User: The target is the Zf-HC2 domain-containing protein from Acidimicrobiia, and the binder is a 68-residue minibinder.
Target sequence: MSVKKMNCREVGRRLQTYLDGELTDDRIEAIKQHLDACSRCGLEADVFNQIKADLAGISPTPDAAALRRLREFTEQIAQNASSQTP
Starting binder sequence: SSEEEELEELLEEVLLSMGVPLTKSIKKYAKKEAKRQFKAIIKKPSKKVAEAETERFVKDLEKKRKKS

Computed backbone of the complex, before any changes:
């Protein structure tokens, strides 16, 4: 079977679109074969599907306090890096 | 880095607040996301880039939720 071989990075880049059924690329068969042969990428696909299943119809938005803490910390990272850049 | 590790923990808190269990696979996702955001912010450190990375993460989660 002569299917274009893909590395883990190439598969990972397309994995979400592939699993959503929206990929129209002729690489679909190569992705299928890679996921069957590569345990790392197969596990990543399982994680993606588990996240989708866990998110289905439960809580549509993050807690505002948790999101605020994340936002404040990312801004602090940027501030710290800026003060260290000449 | 310790900043990268704390970022990972904060991302996990956001996921937990949405009802996502912190399985080993989800922790790997959070770790990968923390590395991506940290790298992007360090490359161009500004409040605007930091805000954009947080917004991108939330949009990606909403996309995953809507596609489930």
């Amino acid at each position: 079977m002569s299917v274009k071989k893909m590395n883990c990075r190439e598969v990972g880049r397309r994995l979400q679109t592939y699993l959503d059924g929206e990929l129209t690329d002729d690489r679909i068969e190569a992705i299928k074969q890679h996921l069957d042969a590569c345990s790392r990428c197969g596990l990543e696909a399982d994680v993606f599907n588990q996240i989708k299943a866990d998110l289905a119809g439960i809580s549509p938005t993050p807690d505002a306090a948790a999101l605020r803490r994340l936002r404040e910390f990312t801004e602090q990272i940027a501030q710290n890096a800026s003060s260290q850049t000449p | 880095s310790s900043e990268e590790e704390e970022l990972e923990e904060l991302l996990e808190e956001v996921l937990l607040s949405m009802g996502v269990p912190l399985t080993k696979s989800i922790k790997k996702y959070a770790k990968k996301e923390a590395k991506r955001q940290f790298k992007a912010i360090i490359k161009k450190p500004s409040k605007k880039v930091a805000e954009a990375e947080t917004e991108r993460f939330v949009k990606d989660l909403e996309k995953k939720r809507k596609k489930s």
Every structure and outcome discussed here is computed: none of these binders has been made or tested, so any effect on binding is a prediction. The first variant carries E3S, Q37N, D60S and K64Q. How does it compare with the starting design?

Expert: It is predicted to be neutral, so the starting design remains the current lead. In helix 1, E3 packs on the target's F73 and hydrogen-bonds to its N80; S3 only grazes F73. In helix 3, K64 lies on the target's F48, while Q64 rests on K52 instead. Positions 37 and 60 make only light contact with the target before and after. Elsewhere, the binder's F57 and V58 lose their packing on L70 and L67, while K28 gains L43 and K67 gains E22. Perhaps these gains and losses roughly cancel.

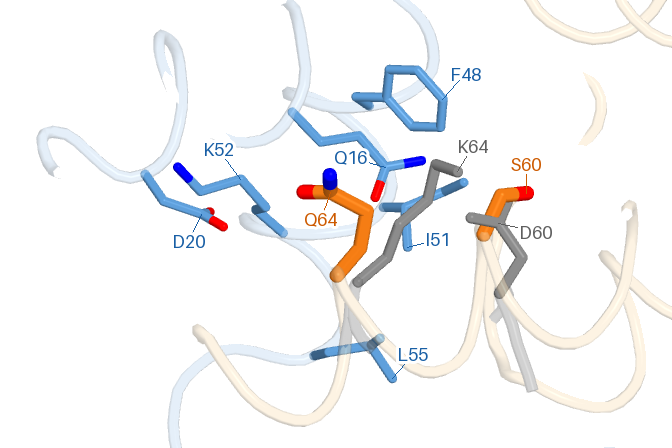
K64Q and D60S in close-up, old side chains gray, new ones orange, and target residues including Q16, F48 and K52 blue. Here and below, any dashes link polar atoms that lie close in one sampled model; some don't hold up in repeat predictions, and the text doesn't count them.

User: Next, from the same starting design: E3D, E6R, M18Q and K32R. What happens?

Expert: This combination is predicted to strengthen binding, and it becomes the current lead. The largest change in contacts is at position 18, near the end of helix 1. M18 packs on the target's L55 and P62. Q18 packs on the loop residues I58, T61 and P62, shares a backbone-to-backbone hydrogen bond with S59, and adds a side-chain hydrogen bond to S59's backbone. A polar side chain probably suits the exposed backbone of this loop. The other three mutations keep their partners: D3 and R6 still pack on F73, and R32, in helix 2, still forms a salt bridge with E44. The four are tested together, so none can claim the gain alone.

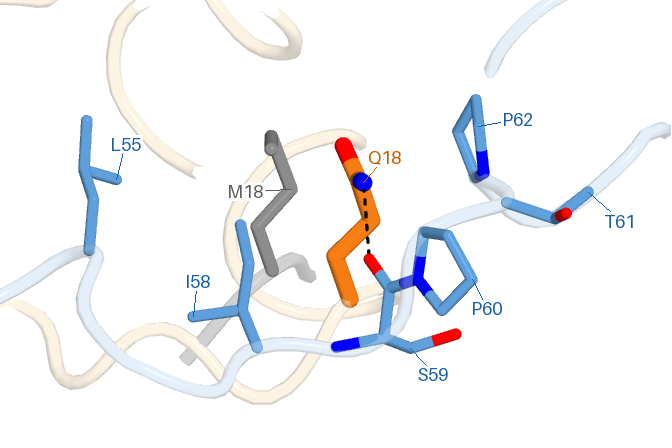
M18Q in close-up with the target's L55, I58, S59, P60, T61 and P62.

User: Now S25V, R65W and K67H are added to that lead. Is the variant stronger or weaker?

Expert: Weaker, according to the prediction; the three mutations together are deleterious and the lead is unchanged. S25, in helix 2, hydrogen-bonds to the target's Q50, whereas V25 packs on D46 and V47. W65, in helix 3, keeps I58 and P60 and adds L55. K67, in the binder's tail, has a salt bridge with E22 and packs on D20; H67 has neither contact. Q18 also loses its hydrogen bonds with S59. A likely contributor is the lost positive charge beside acidic E22, though the three changes can't be separated.

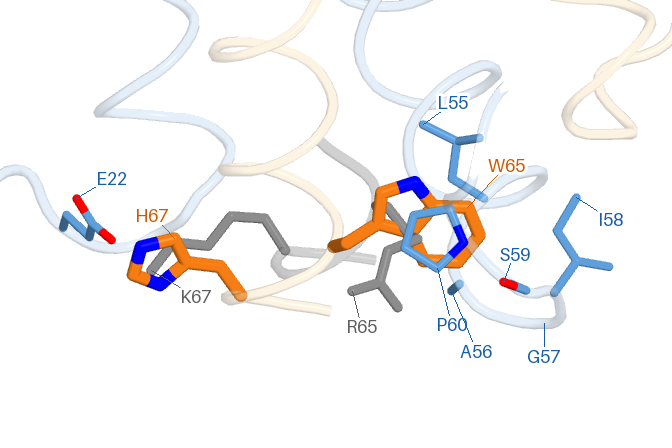
R65W and K67H in close-up with target residues including E22, L55, I58 and P60.

User: What about D3A with L7A, both in helix 1?

Expert: The pair is predicted to be strongly deleterious, so the lead stays. D3 and L7 both pack on the target's F73 in the lead. With alanine at both positions, the model no longer places the binder reliably, so there are no trustworthy new contacts to read. Alanine offers much less surface to a large aromatic ring, which may be why the pair fails. The prediction doesn't show which of the two matters more.

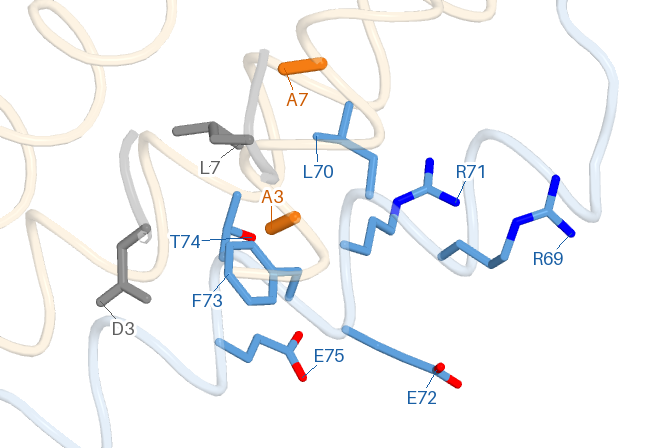
D3A and L7A, laid onto the earlier design's pose, with target residues including R69, L70 and F73.

User: The following variant combines K28I, V58L and K63R. Where does it land?

Expert: Ahead of the lead: the combination is predicted to be beneficial and is carried forward. K63, in helix 3, only skims the target's Q16 and D20. R63 packs on Q16, hydrogen-bonds to T17 and forms salt bridges with D20 and E22. A positive side chain plausibly suits this acidic patch. L58 keeps V58's packing on L67. I28, in helix 2, touches V47 more lightly than K28 does, and T54 loses its contact with L70. The arginine gains the most contacts, but the improvement belongs to the set.

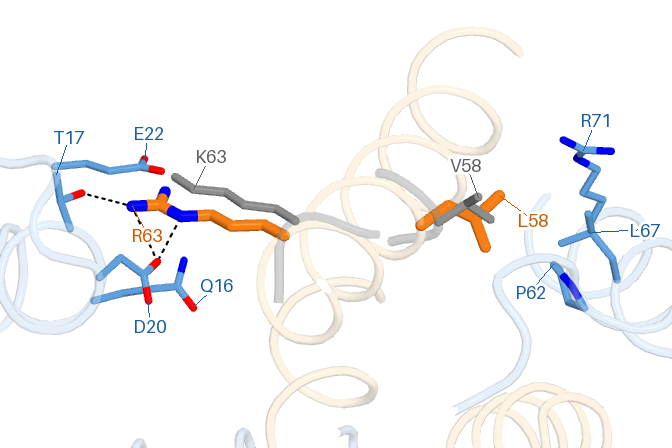
K63R and V58L in close-up with target residues including T17, D20, E22 and L67.

User: Suppose Q18M, R32K and R63K are made together on this new lead.

Expert: That variant is predicted to weaken binding, and the lead holds. M18 still packs on the target's I58, P60 and P62 and keeps the backbone-to-backbone hydrogen bond with S59, but the side-chain hydrogen bond to S59's backbone is gone. K63 keeps a salt bridge with E22 but loses the one with D20, along with its contacts to Q16 and T17. K32 still pairs with E44. Elsewhere, K67 loses D20 and E22. The loss of polar contacts at 18 and 63 is a reasonable explanation, with the two shares unknown.

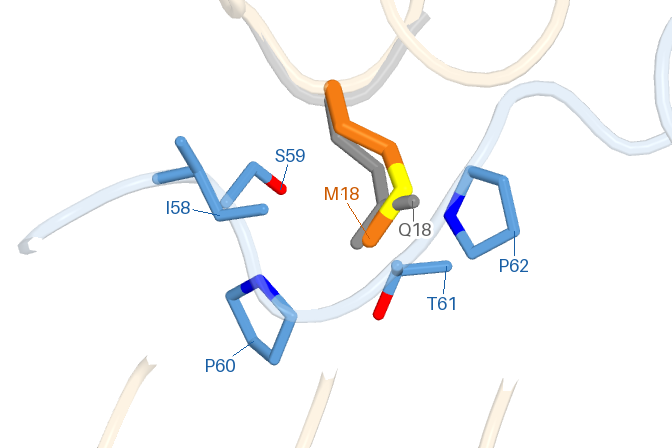
Q18M in close-up with the target's I58, S59, P60, T61 and P62.

User: And E13D with A50T?

Expert: No real change: the pair is predicted to be neutral, and the lead is kept. E13, in helix 1, forms a salt bridge with the target's R69. Aspartate has the same charge on a shorter side chain, and D13 only brushes A66 and R69. T50, in helix 3, packs on T74 and E75 just as A50 does. The E13 salt bridge may contribute little, or the threonine may offset its loss; the paired test can't tell.

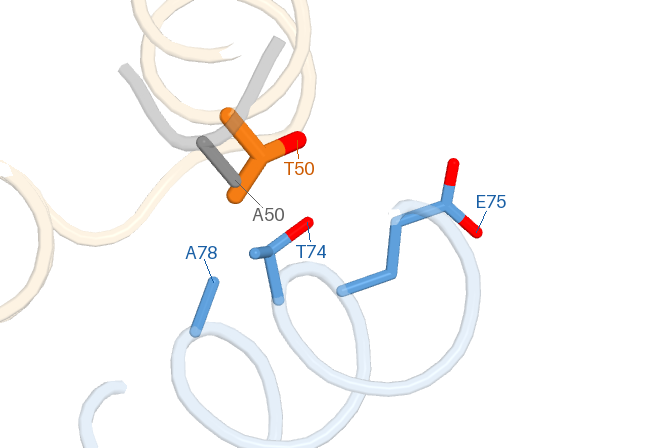
A50T in close-up with the target's T74, E75 and A78.

User: Three helix 3 and tail positions change next: L61V, K64A and K67N. Do they help?

Expert: They are predicted to be deleterious as a group, leaving the lead in place. In the lead, K64 hydrogen-bonds to the target's Q16 and packs on F48, I51, K52 and L55; A64 barely reaches K52 and L55. V61 touches L55 only lightly, where L61 packs on it. N67 stays against D20 but loses the salt bridge with E22, and R63 loses its own with D20. All three side chains become smaller or uncharged, which fits the thinner set of contacts.

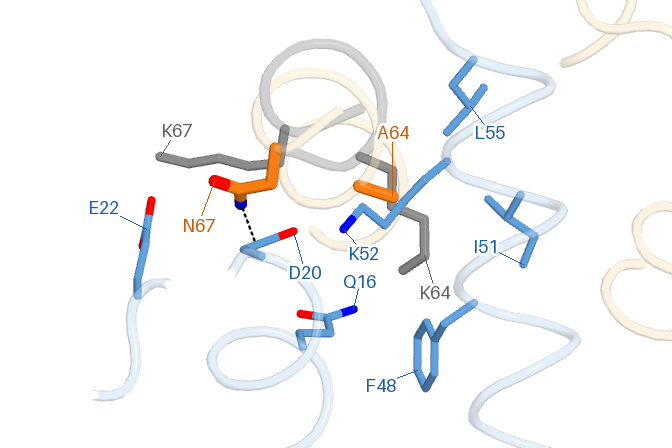
K64A and K67N in close-up with target residues including Q16, D20, E22 and L55.

User: How does the lead respond to L10A, I26A and K64R?

Expert: Badly: the prediction is a large loss of binding, and the lead doesn't change. L10, in helix 1, packs on the target's R69, L70 and F73, but A10 keeps only L70. I26, in helix 2, packs on D54 and L55, while A26 merely touches I51. R64 retains the hydrogen bond to Q16 but gives up F48, I51, K52 and L55. Q18 also loses its hydrogen bonds with S59, though it gains one to P60's backbone. Cutting two large hydrophobic side chains down to alanine probably costs much of the packing, but K64R can't be excluded as a cause.

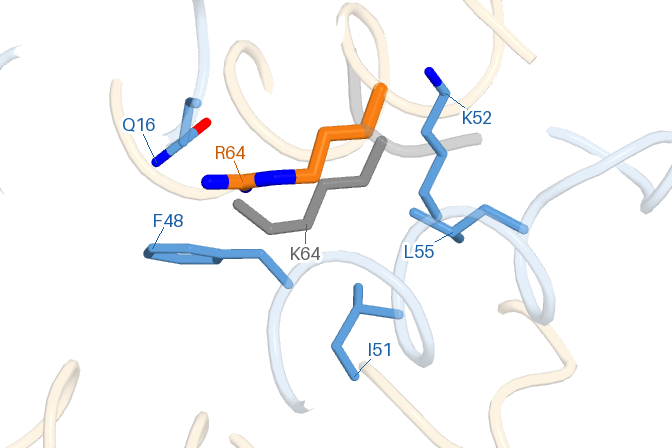
K64R in close-up with the target's Q16, F48, I51, K52 and L55.

User: V20A and S25V come next. S25V has already appeared in another combination; what does this pair do?

Expert: Here the pair is predicted to strengthen binding, and it becomes the current lead. V20, in the loop after helix 1, packs on the target's L55 and I58, while A20 only touches them. V25 loses the hydrogen bond to Q50 but packs on Q50 and I51. Around them, Y29 gains packing on L55, and R65 gains hydrogen bonds with the backbone of G57 and I58. R63 gives up Q16 and T17 but keeps its salt bridges. The improvement may come from these neighboring shifts, since the contacts at 20 and 25 don't clearly explain it.

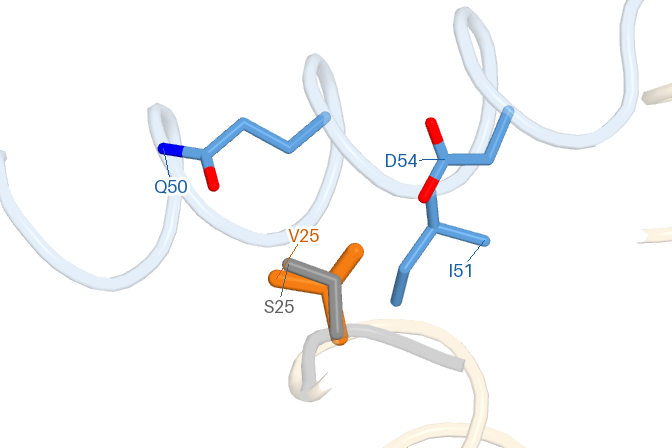
S25V in close-up with the target's Q50, I51 and D54.

User: On this lead, try L7Q, Y29F, D60E and S68Q.

Expert: The set is predicted to be strongly deleterious, so the lead stands. No reliable pose emerges, which leaves only the old contacts as a guide. L7 packs on the target's F73, and Y29 packs on I51 and L55; D60 and S68 make only light contact. Putting polar glutamine against F73 is a plausible problem. Y29F removes only a hydroxyl, and the listed contacts don't show what that would cost.

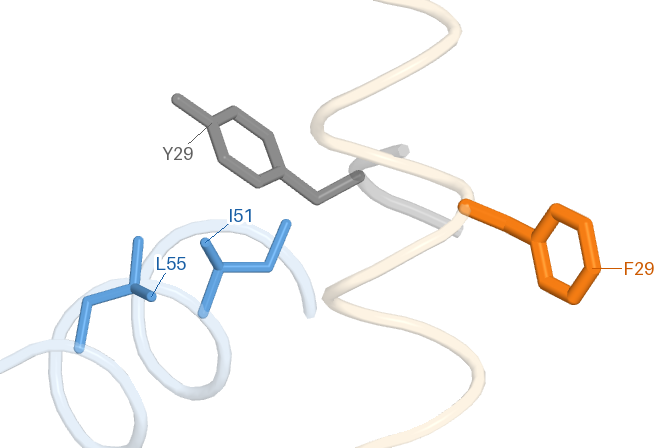
Y29F, laid onto the earlier design's pose, with the target's I51 and L55.

User: What if the changes are L7R, Q18L, Y29T and P45Y?

Expert: Again a large predicted loss of binding, with no dependable pose, and the lead is retained. L7 would give up a hydrophobic side chain at the target's F73 for a charged one. Q18L removes the side chain that hydrogen-bonds to S59's backbone. Y29T takes an aromatic ring away from I51 and L55, and P45 leaves its packing on A78, A81 and S82. Lost hydrophobic and polar matches could both contribute, but their shares are unresolved.

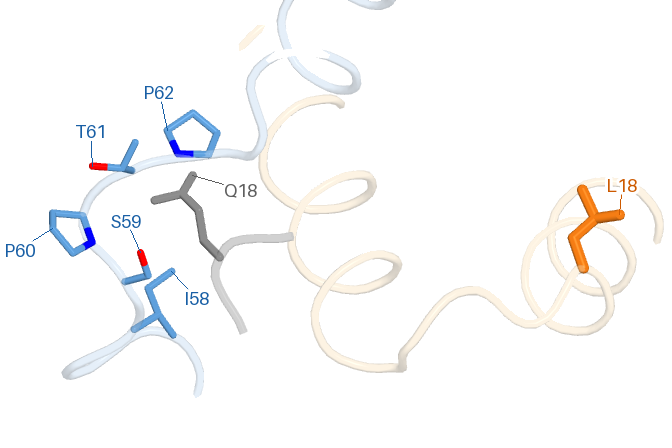
Q18L, laid onto the earlier design's pose, with the target's I58, S59, P60, T61 and P62.

User: Consider L10Y, A20Y and Y29T.

Expert: This variant is predicted to be far weaker than the lead, which therefore remains. The model can't settle on a pose. In the lead, L10 packs on the target's R69, L70 and F73, A20 sits lightly by L55 and I58, and Y29 covers I51 and L55. Two tyrosines may be too bulky for positions 10 and 20, while threonine lacks the ring at 29. Any of these could be responsible.

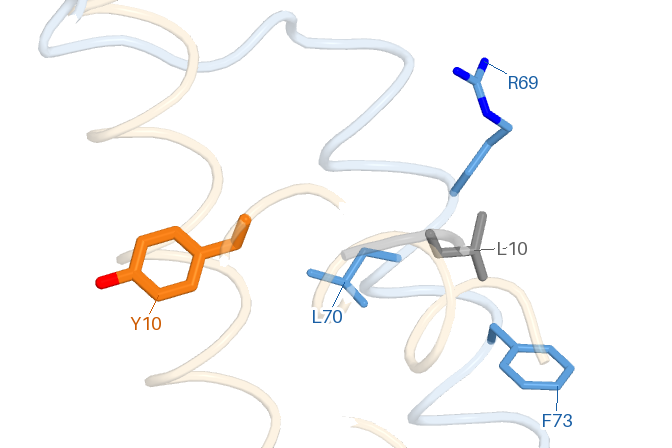
L10Y, laid onto the earlier design's pose, with the target's R69, L70 and F73.

User: Then E13K and F57Y, on the same lead?

Expert: The pair is predicted to be strongly deleterious, and the lead isn't replaced. E13 has a salt bridge with the target's R69, so lysine would set positive against positive. That repulsion is a likely factor. F57, in helix 3, packs on L70, and tyrosine adds a polar hydroxyl to that ring. With no reliable pose, the effects of the two can't be divided.

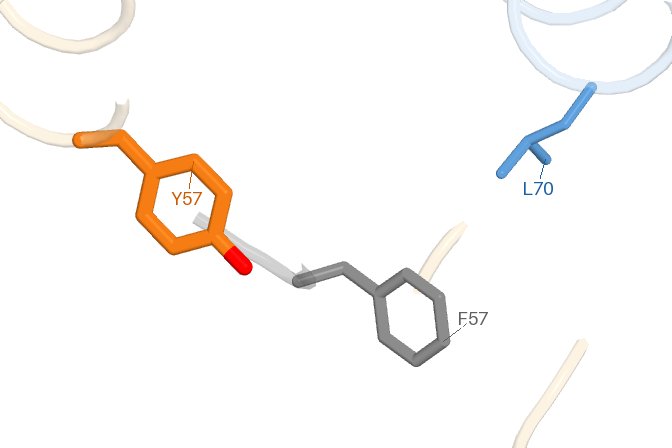
F57Y, laid onto the earlier design's pose, with the target's L70.

User: How about L15K, R63E and K67S?

Expert: Binding is predicted to weaken greatly, and the lead is unchanged. R63 and K67 both form salt bridges with the target's E22, and R63 also pairs with D20. E63 would bring negative charge to an acidic patch, and S67 would remove a positive one, so charge is the likeliest reason. L15 barely touches L55, so its contacts say little about L15K. The pose is again unreliable.

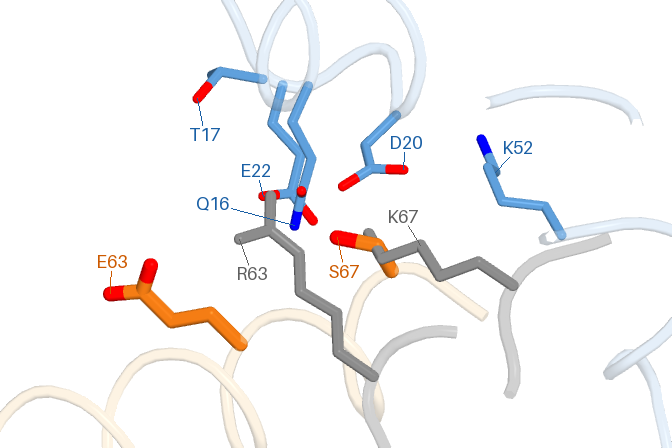
R63E and K67S, laid onto the earlier design's pose, with target residues including D20 and E22.

User: And V14T, Y29F, F38V and R63Y?

Expert: The combination is predicted to be strongly deleterious; the lead keeps its place. V14 packs on the target's A66 and L70, Y29 on I51 and L55, and F38 on I77, while R63 holds D20 and E22. Threonine is more polar than valine, valine is smaller than phenylalanine, and tyrosine lacks arginine's charge. Each could cost something, but without a confident pose the contacts can't rank them.

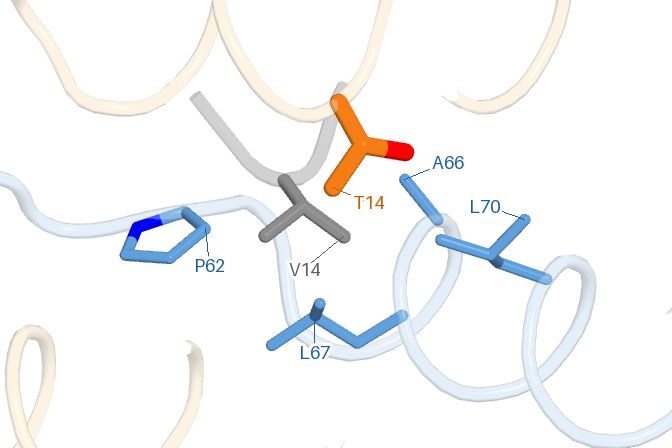
V14T in close-up with the target's P62, A66, L67 and L70.

User: Which design is best overall?

Expert: The one that gained V20A and S25V. It also carries E3D, E6R, M18Q, K32R, K28I, V58L and K63R, and is predicted to bind far better than the starting design.
Best sequence: SSDEERLEELLEEVLLSQGAPLTKVIKIYAKREAKRQFKAIIKKPSKKVAEAETERFLKDLERKRKKS

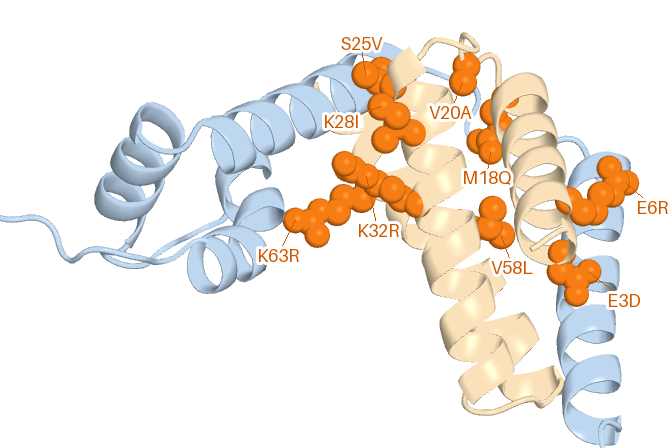
The whole complex, target pale blue and binder pale orange, with side chains that differ from the start shown as orange spheres.

User: So what does this target want from a binder?

Expert: The predictions favor hydrophobic side chains along helix 1: L7 against the target's F73, L10 across R69, L70 and F73, and V14 on A66 and L70. Alanine, glutamine and arginine at 7, and alanine and tyrosine at 10, all appear only in variants that fare much worse, though never alone.

At 18, glutamine suits the loop around S59: it arrives in a stronger variant, and methionine and leucine each come with weaker ones. In helix 2, they favor keeping I26 and Y29 over I51, D54 and L55. Position 25 is less certain, since valine appears in one weaker and one stronger combination.

Near D20 and E22, positive charge is favored: arginine at 63 and lysine at 67. Glutamate or tyrosine at 63, and histidine, asparagine or serine at 67, occur only in weaker variants. At 13, facing R69, a negative side chain is the safer choice; aspartate is tolerated, while lysine appears in a much weaker pair. K64 is best not cut to alanine, although glutamine there sits in a neutral set.

What to avoid, then, is shrinking or polarizing the hydrophobic contacts, and placing like charges together. Because every variant combines mutations, these are leanings to test one change at a time.